The problem at this site was to cover exposed hydrophobic side chains on a helical face while accommodating the acidic and basic groups around them. The target was a Uma2 family endonuclease from Eubacteriales, possibly a single domain of it, and the binder was a nanobody. Nothing was measured: all structures and binding effects were computational predictions.

Target sequence: MALEKKEEWKTIADVEALPEGTRAELIDGEIFYNMAAPTVVHQEIVGFLTRKIGNYIESNNGKCKVYPAPFDVQLSANDKYNLVQPDVTVVCDRDKLSNGKRCIGAPDWVIEVVSPSTENNDYIRKLMKYSMAGVREYWIIDPKNDRIVVYNLEMGLQAGAFDPPKTLKEKVKVNIYPELEIDFSQLEL

Starting nanobody: EVQLVESGGGLVQPGGSLRLSCAASGFSSRAAMWAWFRQAPGKEREFVAESRLNRRPVYGASVVGRFTMSRDDSKNTVYLQMNSLRAEDTAVYYCAAVLYVGDDDLGVYWGQGTLVTVSS

Backbone model:
């Protein structure tokens, strides 16, 4: 009798059991380690966005929170096989933060800055995962190729909104915050 | 305009089988990824299956071993063979796709859904 081998699905508990300080994401039961240190450019973009978004929220007495990575997101409370760490996360439903540990449920806005370790396929899988989970807005910023791609995922099941890409010299409107515009020309790289 | 249209839903007895189809129109290139999701009344949307280009399908824990996904890229169509159906499989089933739009751009698209009811 031949044994049928199944791939072992890892869980969030398996990620939590990793050595302290390990940076990892879990996607469909598979662990992805982030071994590369972030670059200065990556940090400049994340810091810039965190400041601009944070200032907008505070100035408008908003209830949303903005978090730079590392910050864990479990896209659904019933999904123990997925745990992501977006570069910038905006969460407007504070109940998703009530556990004090991570975001449980879909954030409103997710921003990812492309690095050499993620440039090949993370966008395809993550675009599907964020769309499925109910993330409202998703940005992919690729500094190497001077591109900002904005997805409006709030258009329901029939919509896959894709605006023409912007450059890191342009103003970019935020779909979920109609009065917020991120002026990347202010970003000094 | 890109459209995804599911078909093959219906009423079936526990232990029975159904085959769902999802066809894309308005798109003549390749899909980077196909997926099936489902949503039961009063519940969150649940991942069922995905197929990335040149990769074996991946299944949700609740359906692995019972459901089989396949794709026919020449017809821009994916299928979900659902065997050994249970009452808890009752849901609206949605297909979704990540499609290449032009050379380097991606779009995500969803179908309208097809209802599967598993009831004695």
């Amino acid at each position: 009798m031949a044994l049928e081998k199944k791939e072992e699905w890892k869980t969030i508990a398996d990620v939590e059991a990793l050595p302290e300080g390990t940076r990892a994401e879990l996607i469909d039961g598979e662990i992805f380690y982030n071994m590369a240190a972030p670059t200065v450019v990556h940090q400049e973009i994340v810091g810039f966005l965190t400041r601009k978004i944070g200032n907008y929220i505070e100035s408008n007495n908003g209830k949303c929170k903005v978090y730079p990575a590392p910050f864990d997101v479990q896209l659904s409370a019933n999904d123990k096989y997925n745990l992501v760490q977006p570069d910038v996360t905006v969460v407007c439903d504070r109940d998703k933060l009530s556990n004090g540990k991570r975001c449980i449920g879909a954030p409103d806005w997710v921003i990812e800055v492309v690095s050499p370790s993620t440039e090949n396929n993370d966008y395809i899988r993550k675009l599907m995962k964020y769309s499925m989970a109910g993330v409202r807005e998703y940005w992919i910023i690729d500094p190497k190729n001077d591109r900002i791609v904005v997805y409006n995922l709030e258009m329901g099941l029939q919509a896959g909104a894709f605006d023409p890409p912007k450059t890191l010299k342009e103003k970019v409107k935020v779909n979920i915050y109609p009065e917020l515009e991120i002026d990347f020309s202010q970003l000094e790289l | 305009e890109v459209q995804l249209v599911e078909s093959g839903g219906g009423l079936v007895q526990p232990g029975g089988s159904l085959r769902l189809s999802c066809a894309a129109s308005g798109f003549s290139s390749r899909a980077a990824m196909w997926a099936w999701f489902r949503q039961a009344p009063g519940k969150e949307r649940e991942f069922v299956a995905e197929s990335r280009l040149n990769r074996r399908p991946v299944y949700g824990a609740s359906v692995v071993g019972r459901f089989t996904m396949s794709r026919d890229d020449s017809k821009n169509t994916v299928y979900l063979q659902m065997n050994s159906l249970r009452a808890e499989d009752t849901a609206v089933y949605y297909c979704a796709a990540v499609l290449y739009v032009g050379d380097d751009d991606l779009g995500v698209y969803w179908g309208q859904g097809t209802l599967v009811t598993v009831s004695s």

Residues were numbered sequentially along each chain, without an antibody numbering scheme. At the start, the nanobody's CDR1, CDR3 and framework covered the target's Ile124, Leu127, Met128 and Met132, while CDR2 lay near its Trp9, Asp28 and Arg125. A script chose the substitutions, and each design was compared with the parent sequence, the best one up to that point.

## Design 1: positions 97, 106 and 108

With Ala97→Thr, Leu106→Gln and Val108→Leu in CDR3, predicted binding worsened greatly. Ala97 had only grazed target Met128, but Leu106 had rested on target Ile124 with a backbone hydrogen bond to Tyr151, and Val108 on target Leu127 and Ser131. The variant could not be placed reliably on the target, so its contacts offered no explanation. The starting sequence remained the parent.

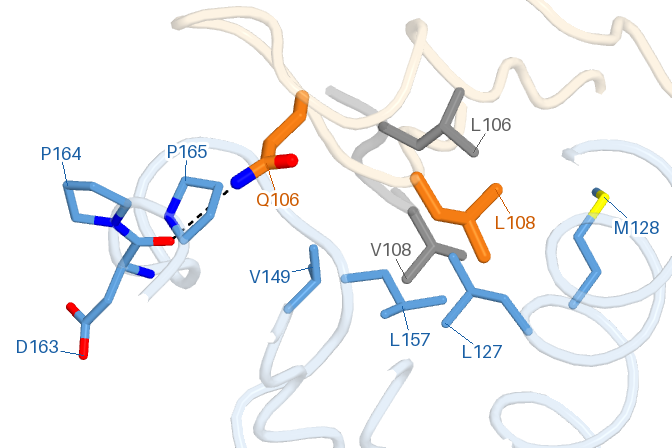
Val108→Leu and Leu106→Gln with target Leu127, Met128 and Val149; old side chains are gray, new ones orange and target residues blue. Throughout, dashed lines are the polar contacts of just the one model drawn; the text follows the consensus of the predictions, so the two can differ.

## Design 2: positions 52, 56 and 57

The variant with Arg52→Leu, Arg56→Pro and Pro57→Arg in CDR2 was predicted to bind tighter than the parent sequence. Arg52 had held a positive charge beside target Arg125, whereas Leu52 lay against target Asn121, Ile124 and Arg125 without that repulsion. Positions 56 and 57, previously free of lasting contacts, now reached the target's N-terminus, and binder Arg55 gained a salt bridge to target Glu30. Charge relief was a plausible cause, though not isolated. All three substitutions were carried forward.

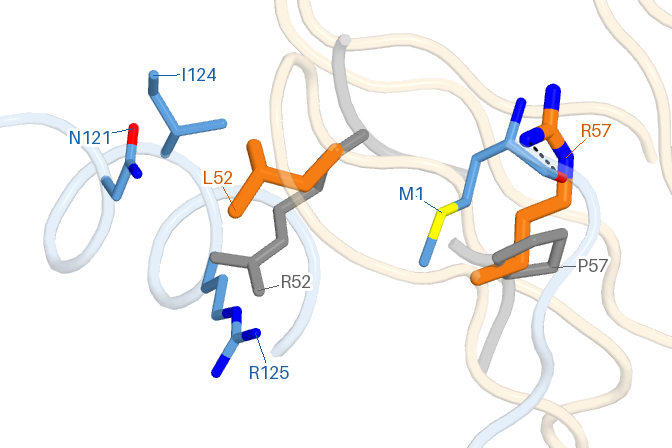
Arg52→Leu and Pro57→Arg with target Met1, Asn121, Ile124 and Arg125.

## Design 3: positions 55 and 97

Arg55→Gln in CDR2 and Ala97→Trp in CDR3 likely made the nanobody a looser binder. Neutral Gln55 gave up the salt bridge to target Glu30 and only brushed target Asn121 and Arg125. Trp97, despite its bulk, touched target Met128 no more than alanine had, and binder Trp110 lost a backbone hydrogen bond to target Leu157. These losses apparently outweighed new CDR2 contacts with target Leu3 and Lys5, and neither substitution was kept.

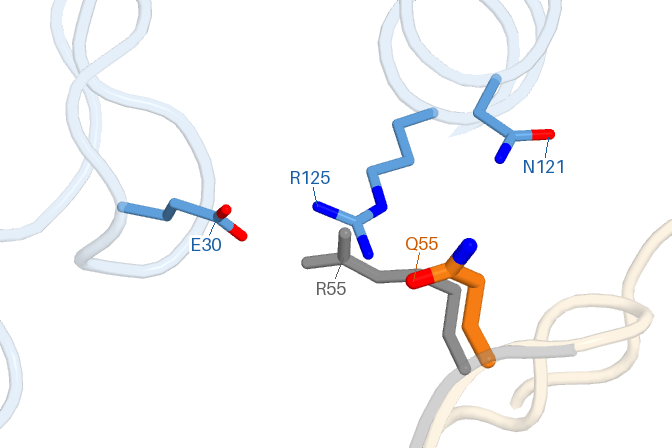
Arg55→Gln with target Glu30, Asn121 and Arg125.

## Design 4: positions 58 and 105

The modeled complex suggested that Val58→Ile in CDR2 and Asp105→Leu in CDR3 tightened binding. Ile58, one carbon larger, kept target Trp9 and also reached Asp28. Asp105 had formed a salt bridge with target Arg147 and touched Phe162; Leu105 lay against both and added target Pro165. An exposed ion pair competes with water, so nonpolar contact may have been worth more here. The pair entered the parent sequence.

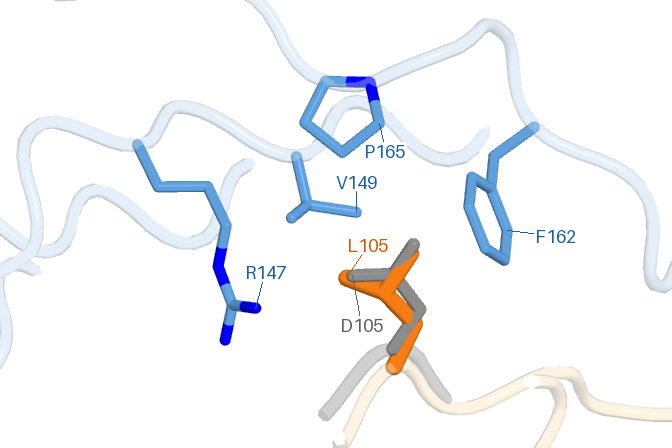
Asp105→Leu with target Arg147, Phe162 and Pro165.

## Design 5: positions 55 and 109

The predicted affinity of the variant with Arg55→Trp in CDR2 and Tyr109→Leu in CDR3 came out behind. Trp55 leaned on target Asn121 but could not pair with Glu30. Position 109 moved from target Gly160 to Ala159, and binder Leu105 lost target Phe162, although binder Asp104 gained a salt bridge to Arg147. As with glutamine, losing the charge at 55 may have cost more than escaping target Arg125 repaid. The parent sequence stood.

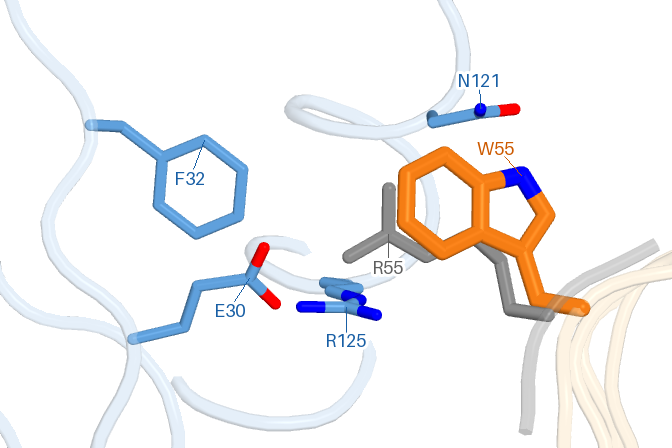
Arg55→Trp with target Glu30, Asn121 and Arg125.

## Design 6: positions 57 and 108

As a result of Arg57→Tyr in CDR2 and Val108→Tyr in CDR3, much predicted affinity was lost. Tyr57 settled against target Ala2, which arginine had merely skimmed. Tyr108 still met target Leu127 and Ser131, but the backbone hydrogen bond from Val108 to target Gly160 disappeared. The large ring may have displaced the main chain from this snug spot. The design was dropped.

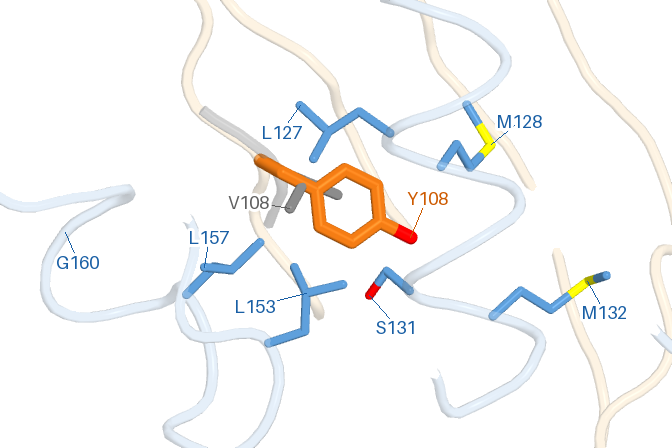
Val108→Tyr with target Leu127, Ser131 and Gly160.

## Design 7: positions 52, 104 and 106

Computed binding fell sharply with Leu52→Ala in CDR2 and Asp104→Glu and Leu106→Gln in CDR3. Ala52, presumably too short, lost target Asn121, Ile124 and Arg125. Polar Gln106 lost both target Ile124 and the hydrogen bond to Tyr151. The links from binder Arg55 to target Glu30 and from binder Val108 to target Gly160 also broke. New salt bridges, including one from Glu104 to target Arg147, did not compensate, and nothing was retained.

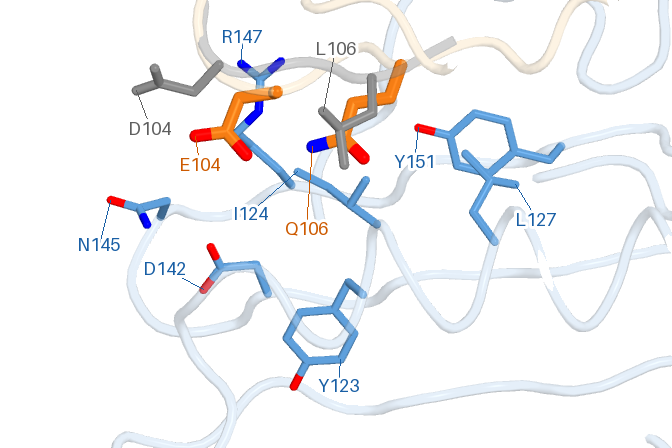
Leu106→Gln and Asp104→Glu with target Ile124, Arg147 and Tyr151.

## Design 8: positions 56, 57 and 108

The variant with Pro56→Leu and Arg57→Tyr in CDR2 and Val108→Ala in CDR3 was predicted to bind far more weakly. Leu56 and Tyr57 engaged the target's N-terminal residues more closely than their predecessors, but binder Arg55 lost target Glu30. Ala108 kept target Leu127 while losing Ser131 and the hydrogen bond to Gly160. Valine may have been the fitting size, although both this design and design 6 also carried Tyr57. The parent sequence was unchanged.

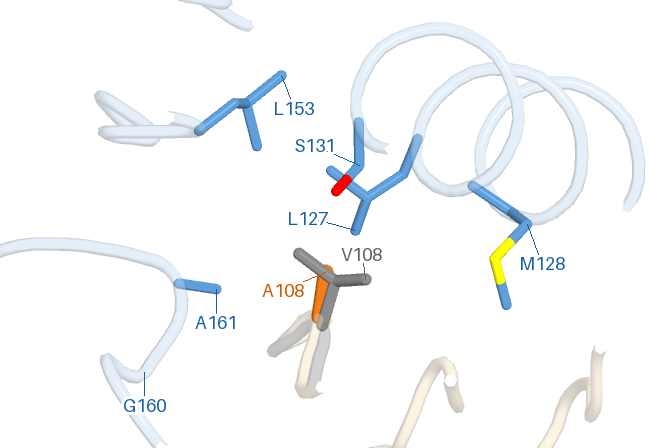
Val108→Ala with target Leu127, Ser131 and Gly160.

## Design 9: positions 33 and 104

Met33→Leu in CDR1 and Asp104→Gly in CDR3 likely made the nanobody a tighter binder. Met33 had covered target Ile124 and Met128; Leu33 also reached Arg125, while binder Leu52 withdrew from Ile124. Gly104, like the aspartate, made only marginal contact with target Arg147. Leucine may have filled the helical surface better, or glycine may have eased the loop's conformation. Both were carried forward.

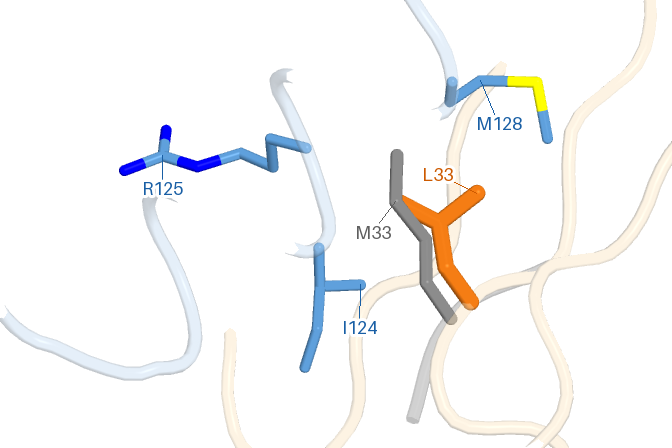
Met33→Leu with target Ile124, Arg125 and Met128.

## Design 10: positions 33 and 59

The model suggested that Leu33→Trp in CDR1 and Tyr59→Gly in CDR2 greatly loosened binding. Trp33 kept target Ile124 and Met128 but lost Arg125. Gly59 made a backbone hydrogen bond to target Trp9, which tyrosine had scarcely met. The whole nanobody shifted, pulling its Leu52 off target Arg125 and its Ile58 off Asp28. Bulk at 33 or lost support at 59 could have been responsible, and both were discarded.

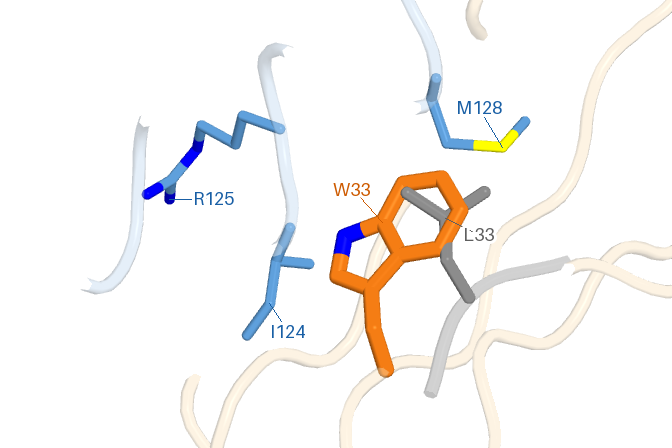
Leu33→Trp with target Ile124, Arg125 and Met128.

## Design 11: positions 104 and 106

The predicted affinity of the variant with Gly104→Glu and Leu106→Phe in CDR3 came out about even. Phe106 preserved leucine's contact with target Ile124 and the backbone hydrogen bond to Tyr151, suggesting room for an aromatic ring. Glu104 gained a salt bridge to target Arg147, but binder Asp103 lost its backbone hydrogen bond to that residue, perhaps cancelling the benefit. The parent sequence was retained.

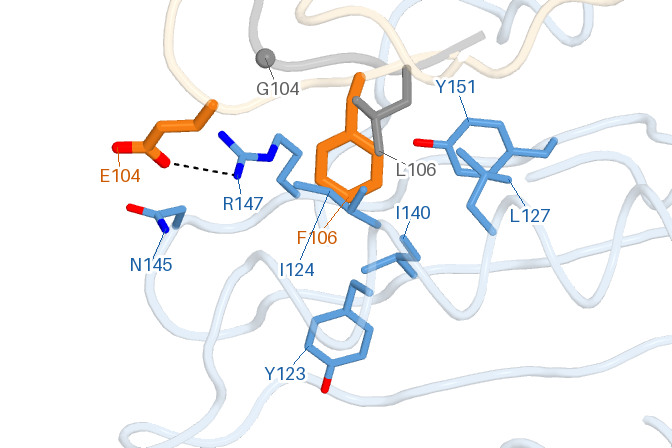
Leu106→Phe and Gly104→Glu with target Ile124, Arg147 and Tyr151.

## Design 12: positions 58 and 106

With Ile58→Val in CDR2 and Leu106→Pro in CDR3, predicted affinity was lost. The shorter Val58 held target Trp9 but no longer reached Lys5 or Asp28. Pro106 kept the hydrogen bond to target Tyr151 but moved from Ile124 to Leu127, and binder Asp103 again lost its bond to target Arg147. The result was consistent with isoleucine having helped in design 4. Neither substitution was adopted.

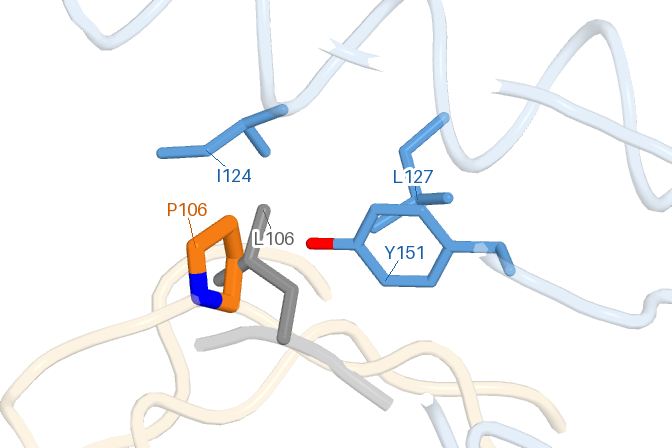
Leu106→Pro with target Ile124, Leu127 and Tyr151.

## Design 13: positions 59, 106 and 109

Predicted binding worsened greatly with Tyr59→Leu in CDR2 and Leu106→Met and Tyr109→His in CDR3. Met106 touched target Ile124 and Leu127 but lacked the hydrogen bond to Tyr151, so hydrophobicity alone seemed not to secure this loop. His109 had only a weak hold on target Gln158, where tyrosine had rested. Leu59 remained peripheral to target Trp9, while binder Ile58 lost target Asp28. The parent sequence stood.

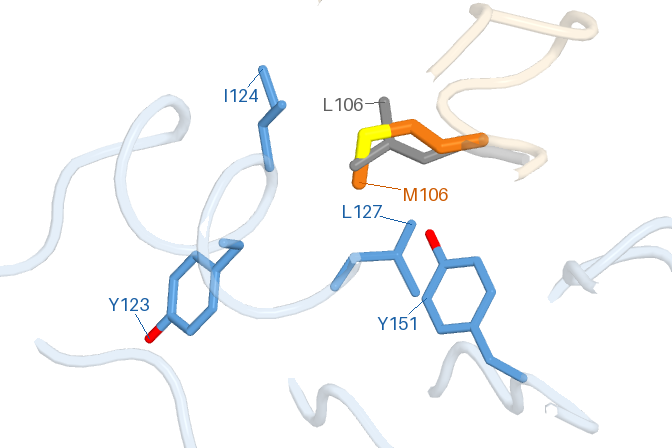
Leu106→Met with target Ile124, Leu127 and Tyr151.

## Design 14: positions 33 and 57

The variant with Leu33→Ile in CDR1 and Arg57→Tyr in CDR2 was expected to bind much more weakly. Ile33 kept target Ile124 and Met128 but missed Arg125, while binder Ala32 lost target Ile124 and binder Ile58 lost target Asp28. Isoleucine branches nearer the backbone than leucine and may have fitted poorly. Residue 57 only skimmed the target's N-terminus before and after, so its own contacts explained little. The design was set aside.

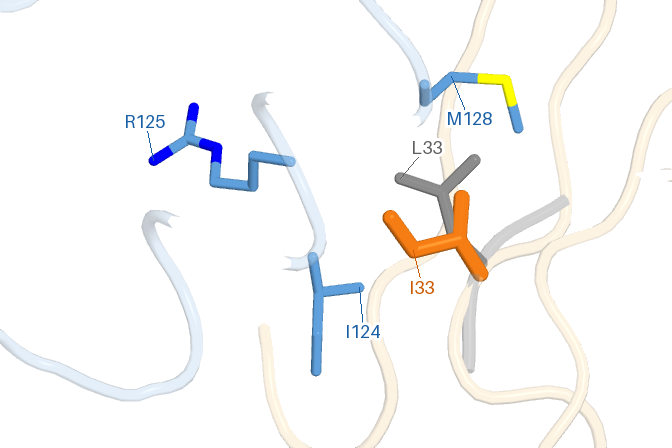
Leu33→Ile with target Ile124, Arg125 and Met128.

## Design 15: positions 52 and 58

Leu52→Arg and Ile58→Lys in CDR2 likely made the nanobody a far looser binder. Arg52 formed a salt bridge with target Asp122 and touched Ile124, but restored the positive charge beside Arg125. Lys58 hydrogen-bonded to the backbone of target Asp28 while abandoning Trp9 and Lys5. Framework Trp110 also lost its hydrogen bond to target Ser131. The new polar links apparently did not repay these costs, and both substitutions were rejected.

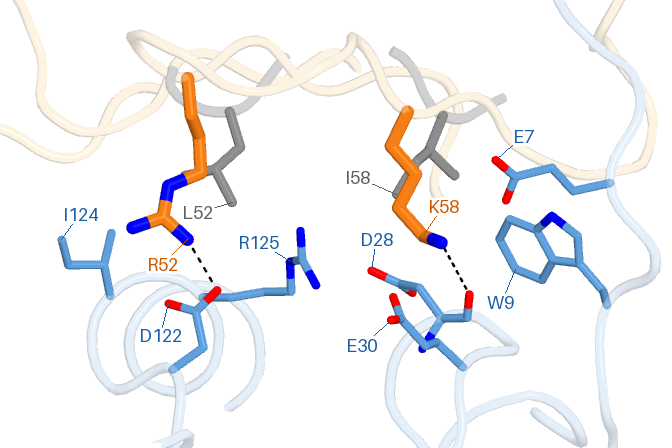
Ile58→Lys and Leu52→Arg with target Trp9, Asp28, Asp122 and Arg125.

## The final sequence

Design 9 was the best overall, with a confidently modeled interface and far better predicted binding than the start. It carried Met33→Leu, Arg52→Leu, Arg56→Pro, Pro57→Arg, Val58→Ile, Asp104→Gly and Asp105→Leu.

Final nanobody: EVQLVESGGGLVQPGGSLRLSCAASGFSSRAALWAWFRQAPGKEREFVAESLLNRPRIYGASVVGRFTMSRDDSKNTVYLQMNSLRAEDTAVYYCAAVLYVGDGLLGVYWGQGTLVTVSS

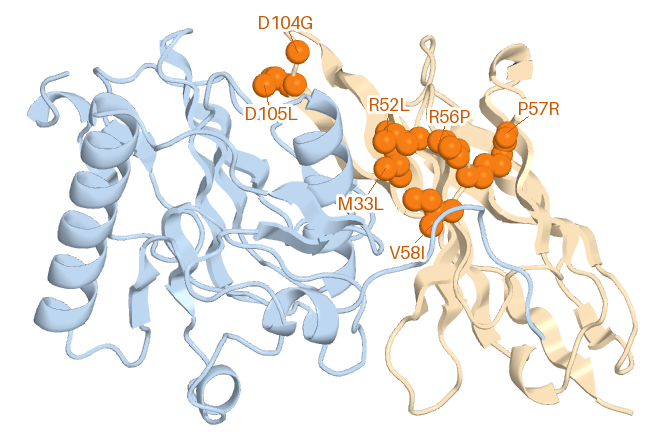
The final complex, with the target pale blue, the binder pale orange and side chains that differ from the start as orange spheres.

## What the target wanted

Substitutions always came in groups, so preferences at single positions remained inferences. The predictions favored nonpolar cover of the target's Ile124, Leu127, Met128 and Met132, supplied by binder Ala32, Leu33, Ala96, Val98, Leu106 and Val108 with framework Phe37 and Trp110. Shape seemed to matter: leucine at 33, valine at 108, and leucine or phenylalanine at 106 with its backbone bonded to target Tyr151.

Around that core, they favored binder Leu52 beside target Arg125, Ile58 against target Trp9, Leu105 against target Arg147 and Pro165, and Tyr109 against target Gln158. The clearest case for a charge was binder Arg55, paired with target Glu30.

The predictions weighed against arginine or alanine at binder position 52, resizing 108, glutamine at 106 and replacing Tyr59. Tyrosine at 57 also appeared only in much poorer designs. Extra salt bridges were no dependable route to tighter predicted binding, especially when nonpolar contacts or backbone hydrogen bonds were lost alongside them.